The target is the copper chaperone CopZ from Halobacteroidaceae, possibly one domain of the full protein: MRTETFEVKGMSCQHCKAAVKSALENVKGVEEARVNLEMGKVEVKFNKDESKLDKLKDEVRAAGYEVS

The starting binder is a nanobody: QVKLEESGGGLVQAGGSLRLSCAASERTPSLSNMAWFRQAPGAEREFVAVIIWSSGRTYYADSVKGRFTISRDNAKVTVYLQMNNLKREDTAVYFCAVALRVRRGGELGHDEYWGQGTQVTVSS

Predicted complex (target, then binder):
């Protein structure tokens, strides 16, 4: 299991937090996603053999948020 | 300013179904997503489901996966929540919410608006 943190822009509401968390936790290999709205950051715990960070970032982009 | 009107709540026996509707008062190109939350007495409001407006992607809380379906009317700013196989723990006030994209000083953010809620009561 690997834990990565990355910045996500545009998360300024509770329902933004729920959307991003659910989008990530819906990906195979993701155990947990934690969203920090104040810092604009997401922490994701995942099995690196089943998923990759770049794919997880792409899922957040597809949910309508910006990832650097 | 966006106003939301929920409808479709009521009393239903366990195992039954209900369909909730939520209509937004106006169209806006800044619409990002619409969602359902719920709040049982004495509990915090919890996420139920969301639909991403641009892509139609949907996401659900684990507690409702396989039983609830969020959908939208492409011609209106309206979302639905189809609730099947209802359980007593689904009893709550259900709130509709919308997120609108905004930029302030070039910074991306979202403003959210909430409906007044509609009561769903599941009896044995």
């Amino acid at each position: 299991m690997r834990t990565e943190t990355f910045e996500v822009k545009g998360m300024s509401c509770q329902h933004c937090k729920a959307a991003v968390k659910s989008a990530l936790e819906n990906v195979k290999g993701v155990e947990e996603a934690r969203v920090n709205l104040e810092m604009g950051k997401v922490e994701v715990k995942f099995n690196k053999d089943e998923s990759k960070l770049d794919k997880l970032k792409d899922e957040v982009r597809a949910a309508g948020y910006e990832v650097s | 300013q966006v106003k939301l009107e929920e409808s479709g709540g009521g009393l239903v026996q366990a195992g039954g179904s209900l369909r909730l509707s939520c209509a937004a008062s106006e169209r806006t190109p800044s619409l990002s997503n619409m969602a359902w939350f719920r709040q049982a007495p004495g509990a915090e409001r919890e996420f139920v489901a969301v639909i991403i407006w641009s892509s139609g992607r949907t996401y659900y809380a684990d507690s409702v996966k396989g039983r609830f379906t969020i959908s939208r009317d492409n011609a209106k700013v309206t979302v639905y929540l189809q609730m099947n196989n209802l359980k007593r723990e689904d009893t709550a006030v259900y709130f509709c919410a919308v997120a609108l994209r905004v930029r302030r000083g070039g910074e991306l953010g979202h403003d959210e608006y909430w409906g007044q809620g509609t009561q769903v009561t599941v009896s044995s």

The site on CopZ centers on the helix carrying H15, A19 and S22, with the loop around G10 and C13 on one side and the stretch from E59 to E66 alongside. Numbering runs sequentially along each chain, with no antibody scheme. Every structure and outcome here is computed, and none is measured. Each mutant is built on, and compared with, the best design so far, called the reference.

What happens with A99L and E112D in the binder's CDR3? A99 rests against the target's H15, and E112 against its C13. The calculation disfavors the pair, so the starting design remains the reference. The mutant has no reliable pose to inspect. Leucine may crowd H15, or aspartate may fall short of C13.

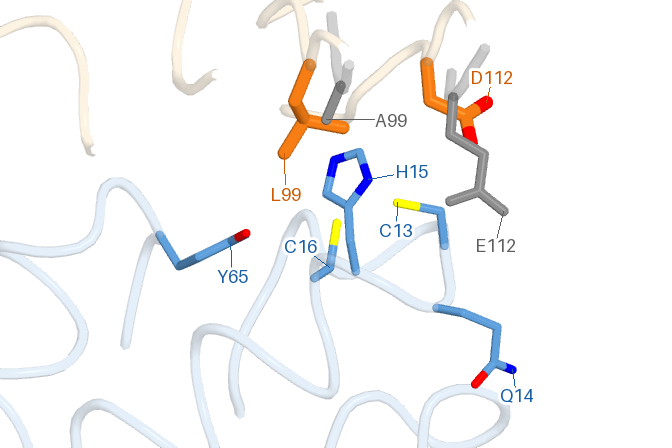
A99L and E112D near the target's C13 and H15, with old side chains in gray, new ones in orange and target residues in blue. These views use one predicted model apiece and draw its polar contacts as dashes; the description keeps to bonds found in a majority of the models.

How does N33D fare in CDR1? The binder's N33 lies against the target's H15 and hydrogen-bonds to both H15 and Y65. Predicted affinity is essentially unchanged, and the edit is not kept. Aspartate holds on to H15 but loses Y65, while the binder's Y59 gains a hydrogen bond to the target's E59. These changes may cancel out.

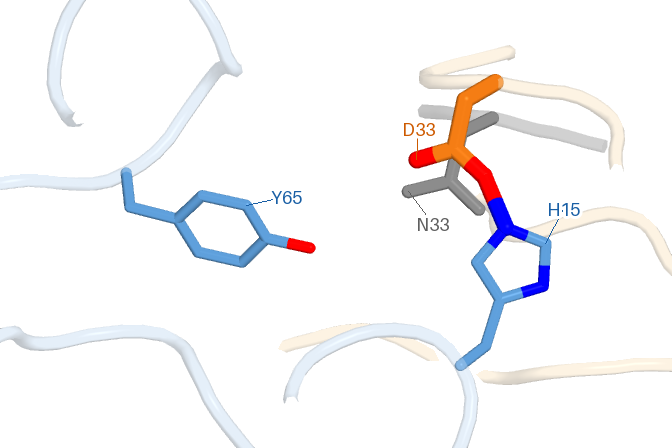
N33D beside the target's H15 and Y65.

What about I52R with E112N? I52, in CDR2, touches the target's A63, while E112 lies on its C13. Together they are predicted to impair binding, and both are dropped. No dependable pose emerges. A long, charged arginine seems a poor partner for alanine's methyl group, but shortening and neutralizing E112 could also be responsible.

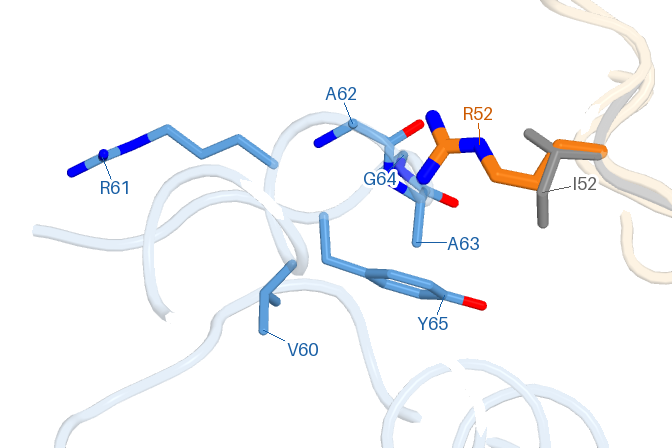
I52R laid onto the earlier design's pose, near the target's A62, A63 and G64.

What does a hydroxyl do at binder position 97? A97S alters a CDR3 alanine that only grazes the target's H15. Predicted affinity rises, and this mutant becomes the reference. Serine hydrogen-bonds to H15, probably giving the polar ring a partner at little cost in space. Elsewhere, the binder's A35 eases away from H15, and its Y59 and K65 form hydrogen bonds to the target's E59 and N26, respectively.

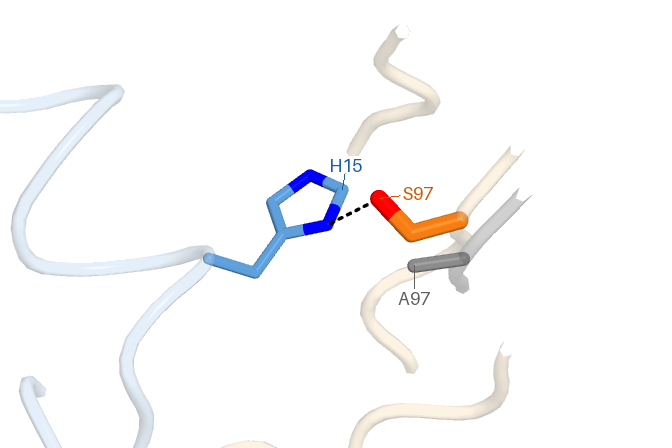
A97S next to the target's H15.

How do N33Q, A99T and R103Y work together? In the reference, N33 hydrogen-bonds to the target's H15, both N33 and A99 lean on that ring, and R103 forms a salt bridge with the target's E66. The calculation strongly favors this mutant, and all three edits carry forward. Q33 keeps the H15 contacts and also hydrogen-bonds to the target's Y65 and A63 backbone. T99 stays against H15, while Y103 gives up the salt bridge and only brushes E66. Glutamine's extra reach is a plausible contributor, although the gain belongs to the three edits as a set.

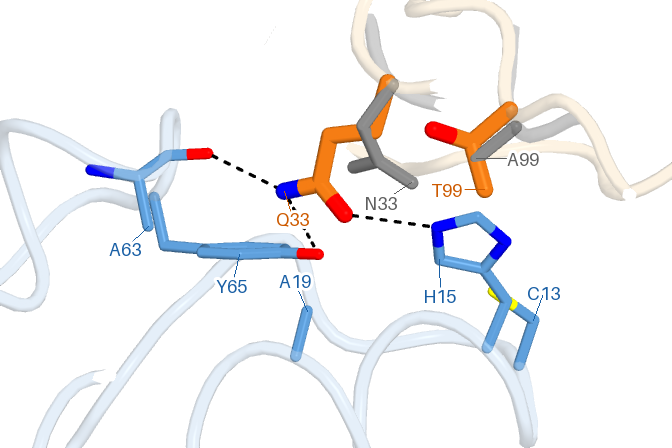
N33Q and A99T among the target's H15, A63 and Y65.

What comes of V98S and L100V in CDR3? V98 hardly meets the target's H15, and L100 has no consistent contact with CopZ. The pair is predicted to improve binding and joins the reference. The new residues are just as detached as the old ones, so contacts do not explain the gain. An effect on the loop's shape is one possibility.

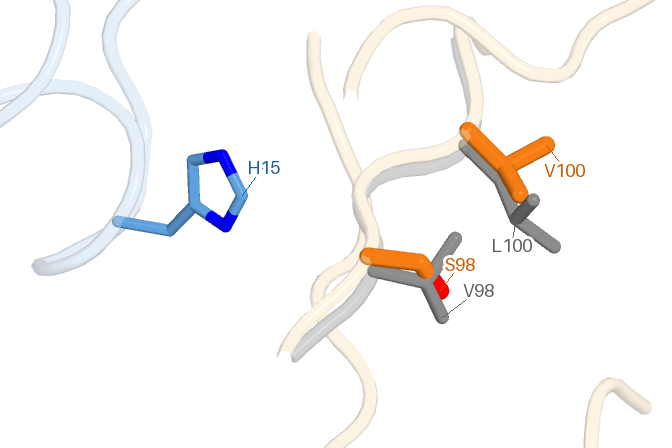
V98S and L100V with the target's H15.

How does the interface respond to A35F and L108H? The binder's A35 sits at the fringe of the target's H15, and L108, in CDR3, nestles against the target's G10, Y65 and E66. Predicted affinity falls sharply, and neither edit stays. F35 presses on H15 and A19, and although the binder's S97 and E112 add contacts with H15, Q33 loses its hold on it. H108 only skims G10 and E66. The phenylalanine may disturb the pocket around H15, the histidine may fit poorly, or both.

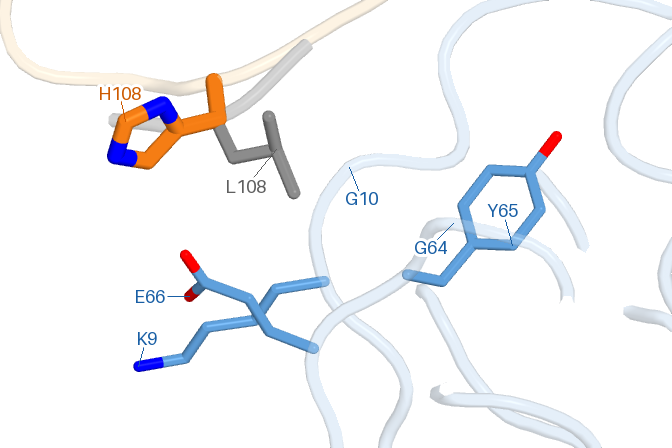
L108H near the target's G10, Y65 and E66.

What does L108T do by itself? It puts a smaller, more polar residue in place of the leucine covering the target's G10, Y65 and E66. The calculation strongly disfavors it, and leucine stays. Threonine loses Y65 and makes only glancing contact with G10 and E66. It probably lacks the nonpolar reach to fill the space between them.

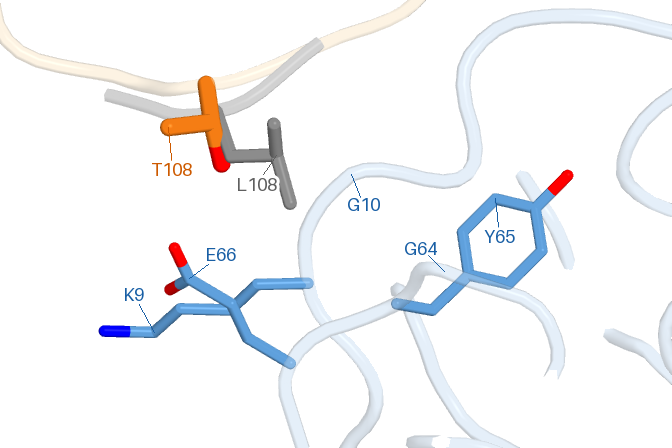
L108T facing the target's G10, Y65 and E66.

What is the effect of I52L, L108F and G109F? I52 contacts the target's A63, L108 covers its G10, Y65 and E66, and G109 lightly touches its G10 and S12. The trio is predicted to impair binding severely and is set aside. L52 still meets A63 and F109 settles against S12, but F108 loses the leucine's snug fit. That suggests hydrophobicity alone is not enough at 108, though replacing a flexible glycine or reshaping residue 52 could also hurt.

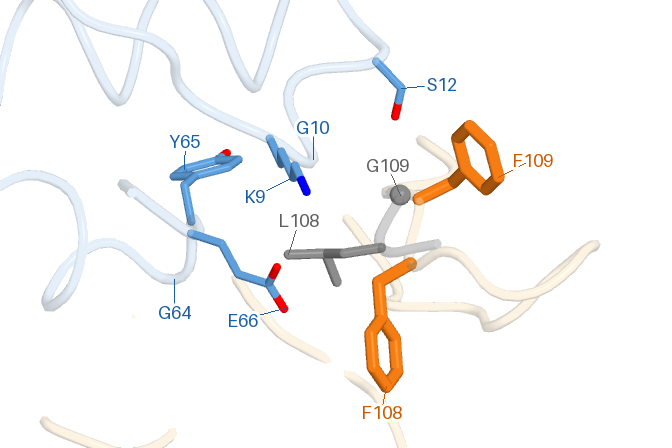
L108F and G109F near the target's G10, S12, Y65 and E66.

What follows from Y59F and S98L? The binder's Y59, in CDR2, lies across the target's S22, A23, N26 and E59 and hydrogen-bonds to E59, while S98 is marginal to the target's H15. Predicted affinity drops steeply, leaving the reference as it is. F59 keeps its other neighbors but loses E59, and the binder's Y60 backbone no longer hydrogen-bonds to N26. L98 remains peripheral. The missing tyrosine hydroxyl is a likely cause, though an effect of L98 on its loop cannot be excluded.

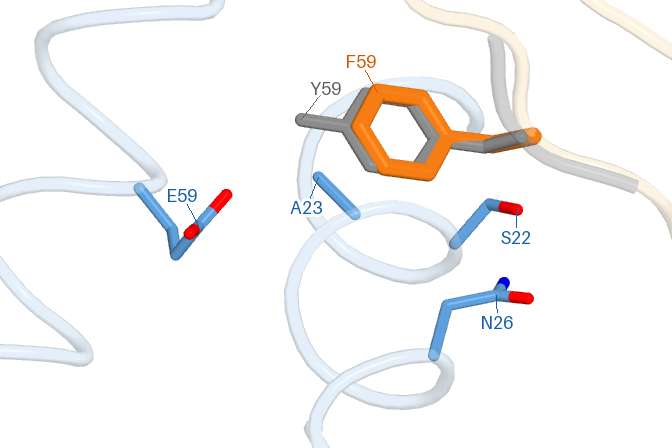
Y59F alongside the target's S22, A23, N26 and E59.

How does a tyrosine fare at binder position 108? L108Y swaps the leucine on the target's G10, Y65 and E66 for a ring with a polar tip. It is heavily disfavored by the calculation and is not adopted. Tyrosine also misses Y65 and scarcely reaches G10 and E66. With both a smaller and a larger residue losing the same contacts, this spot appears to select for leucine's shape.

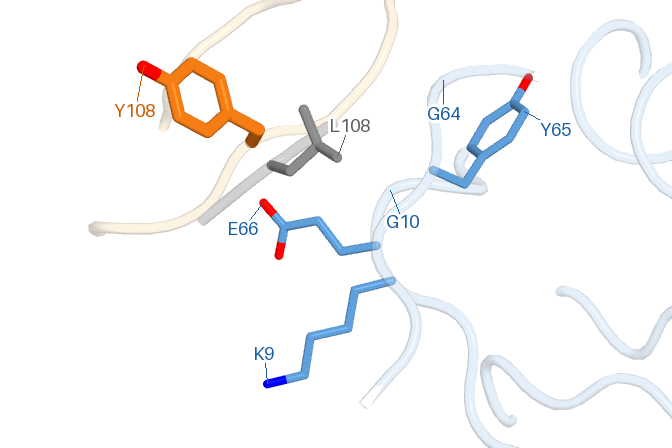
L108Y beside the target's G10, Y65 and E66.

Where do Q33S, S55D and T99A lead? Q33 hydrogen-bonds to the target's H15, Y65 and A63 backbone, T99 flanks H15, and S55, in CDR2, has no lasting target contact. Predicted affinity falls, and the edits are discarded. S33 retains only the hydrogen bond to H15, A99 still touches that ring, and D55 stays clear of CopZ. The binder's Y59 and Y60 also lose some of their hold. Serine is probably too short to span glutamine's partners, but the other edits may share the cost.

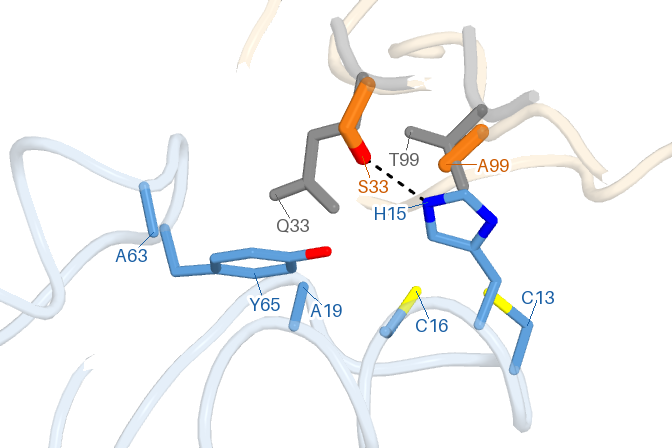
Q33S and T99A around the target's H15, A63 and Y65.

What happens when T99V exchanges a hydroxyl for a methyl? The binder's threonine sits against the target's H15, and valine is nearly the same shape. The edit is predicted to weaken binding greatly, so T99 remains. Valine still contacts H15, the binder's H110 gains contact with the target's G10, and the Y60 backbone bond to the target's N26 disappears. These shifts hardly explain so large a loss. Nonpolar bulk may be unwelcome beside the histidine, although the modelled threonine makes no hydrogen bond to it.

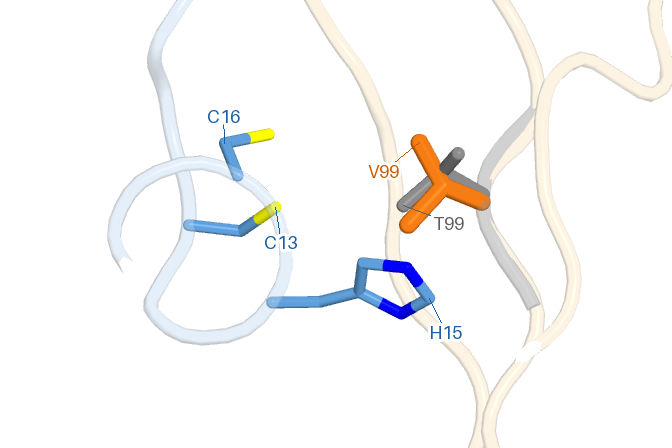
T99V near the target's C13, H15 and C16.

What do S97H and L108S do together? S97 hydrogen-bonds to the target's H15, and L108 fills the space by its G10, Y65 and E66. The calculation disfavors them by a wide margin, and the reference stands. Both new residues make only faint contact. The binder's Q33 lets go of H15, while its E112 and W114 pick up contacts with it. Histidine may be too big for serine's place, and S108 loses the same packing as the other replacements there.

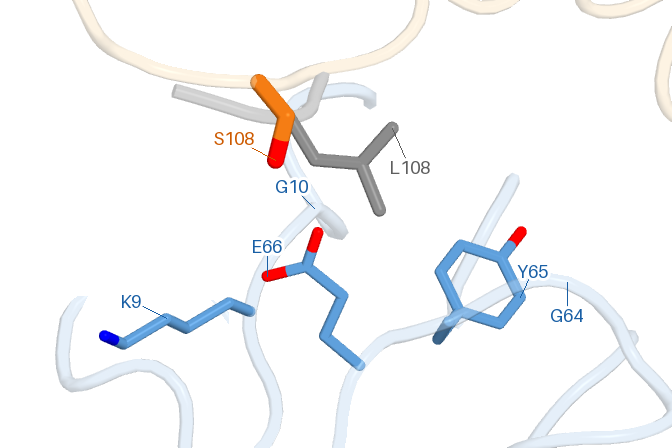
L108S with the target's G10, Y65 and E66.

How do I52D, R57H and S97P affect the complex? I52 leans on the target's A63, R57 forms a salt bridge with its E59, and S97 hydrogen-bonds to its H15. Predicted affinity plunges, and none of the edits is kept. The pose is too uncertain to read. Each edit is a possible cause: aspartate puts charge at a nonpolar contact, histidine is shorter than arginine and mostly neutral, and proline removes a hydroxyl while constraining the backbone.

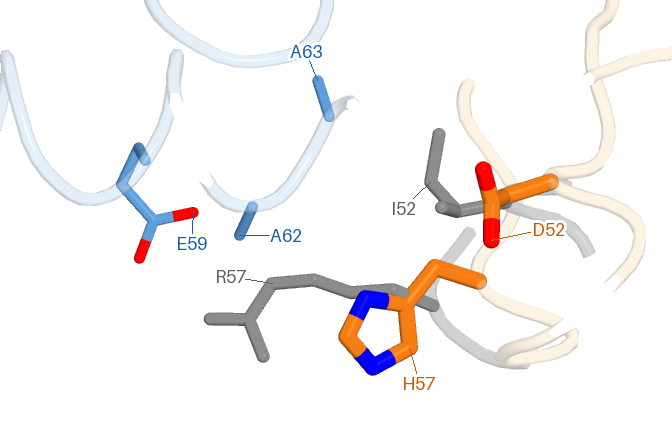
R57H and I52D near the target's E59, A62 and A63.

And what of I52M alone? It replaces the binder's branched isoleucine on the target's A63 with a longer, more flexible nonpolar chain. The calculation comes down strongly against it, and isoleucine is retained. Methionine still touches A63, but the binder's Y59 packs less closely on the target's E59, and the Y60 backbone bond to N26 is lost. Isoleucine's compact shape may help seat this whole side of the binder.

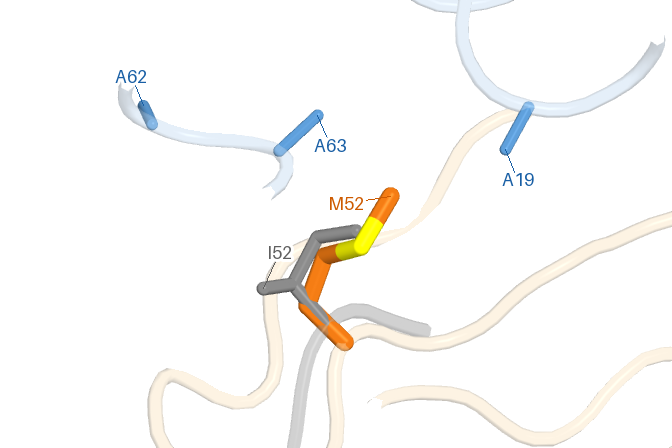
I52M beside the target's A19, A62 and A63.

The best design overall carries N33Q, A97S, V98S, A99T, L100V and R103Y. It has a confidently modelled interface and is predicted to bind far better than the start: QVKLEESGGGLVQAGGSLRLSCAASERTPSLSQMAWFRQAPGAEREFVAVIIWSSGRTYYADSVKGRFTISRDNAKVTVYLQMNNLKREDTAVYFCSSTVRVYRGGELGHDEYWGQGTQVTVSS

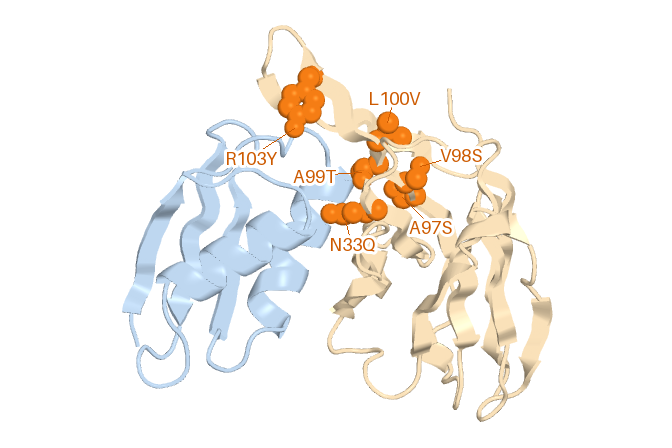
The whole final complex, with the target in pale blue, the binder in pale orange and side chains that differ from the start as orange spheres.

For this target, the predictions favor surrounding H15 with polar side chains of modest size: a serine at binder position 97 to hydrogen-bond to it, a threonine at 99 to rest against it, and a glutamine at 33 that also reaches the target's Y65 and A63. The framework's F37 and F47 supply aromatic packing along the same helix. On one flank, the favored design sets I52 on A63, pairs R57 with the target's E59, and uses Y59 for both its ring and its hydroxyl. On the other, L108 covers G10, Y65 and E66, while H110 and E112 hold the cysteine-bearing loop and the start of the helix.

The clearest things to avoid, each predicted to be costly on its own, are threonine or tyrosine at 108, methionine at 52 and valine at 99. Combinations that add bulk around H15, shorten residue 33 or 112, or remove the Y59 hydroxyl are also disfavored, though the individual causes are less certain.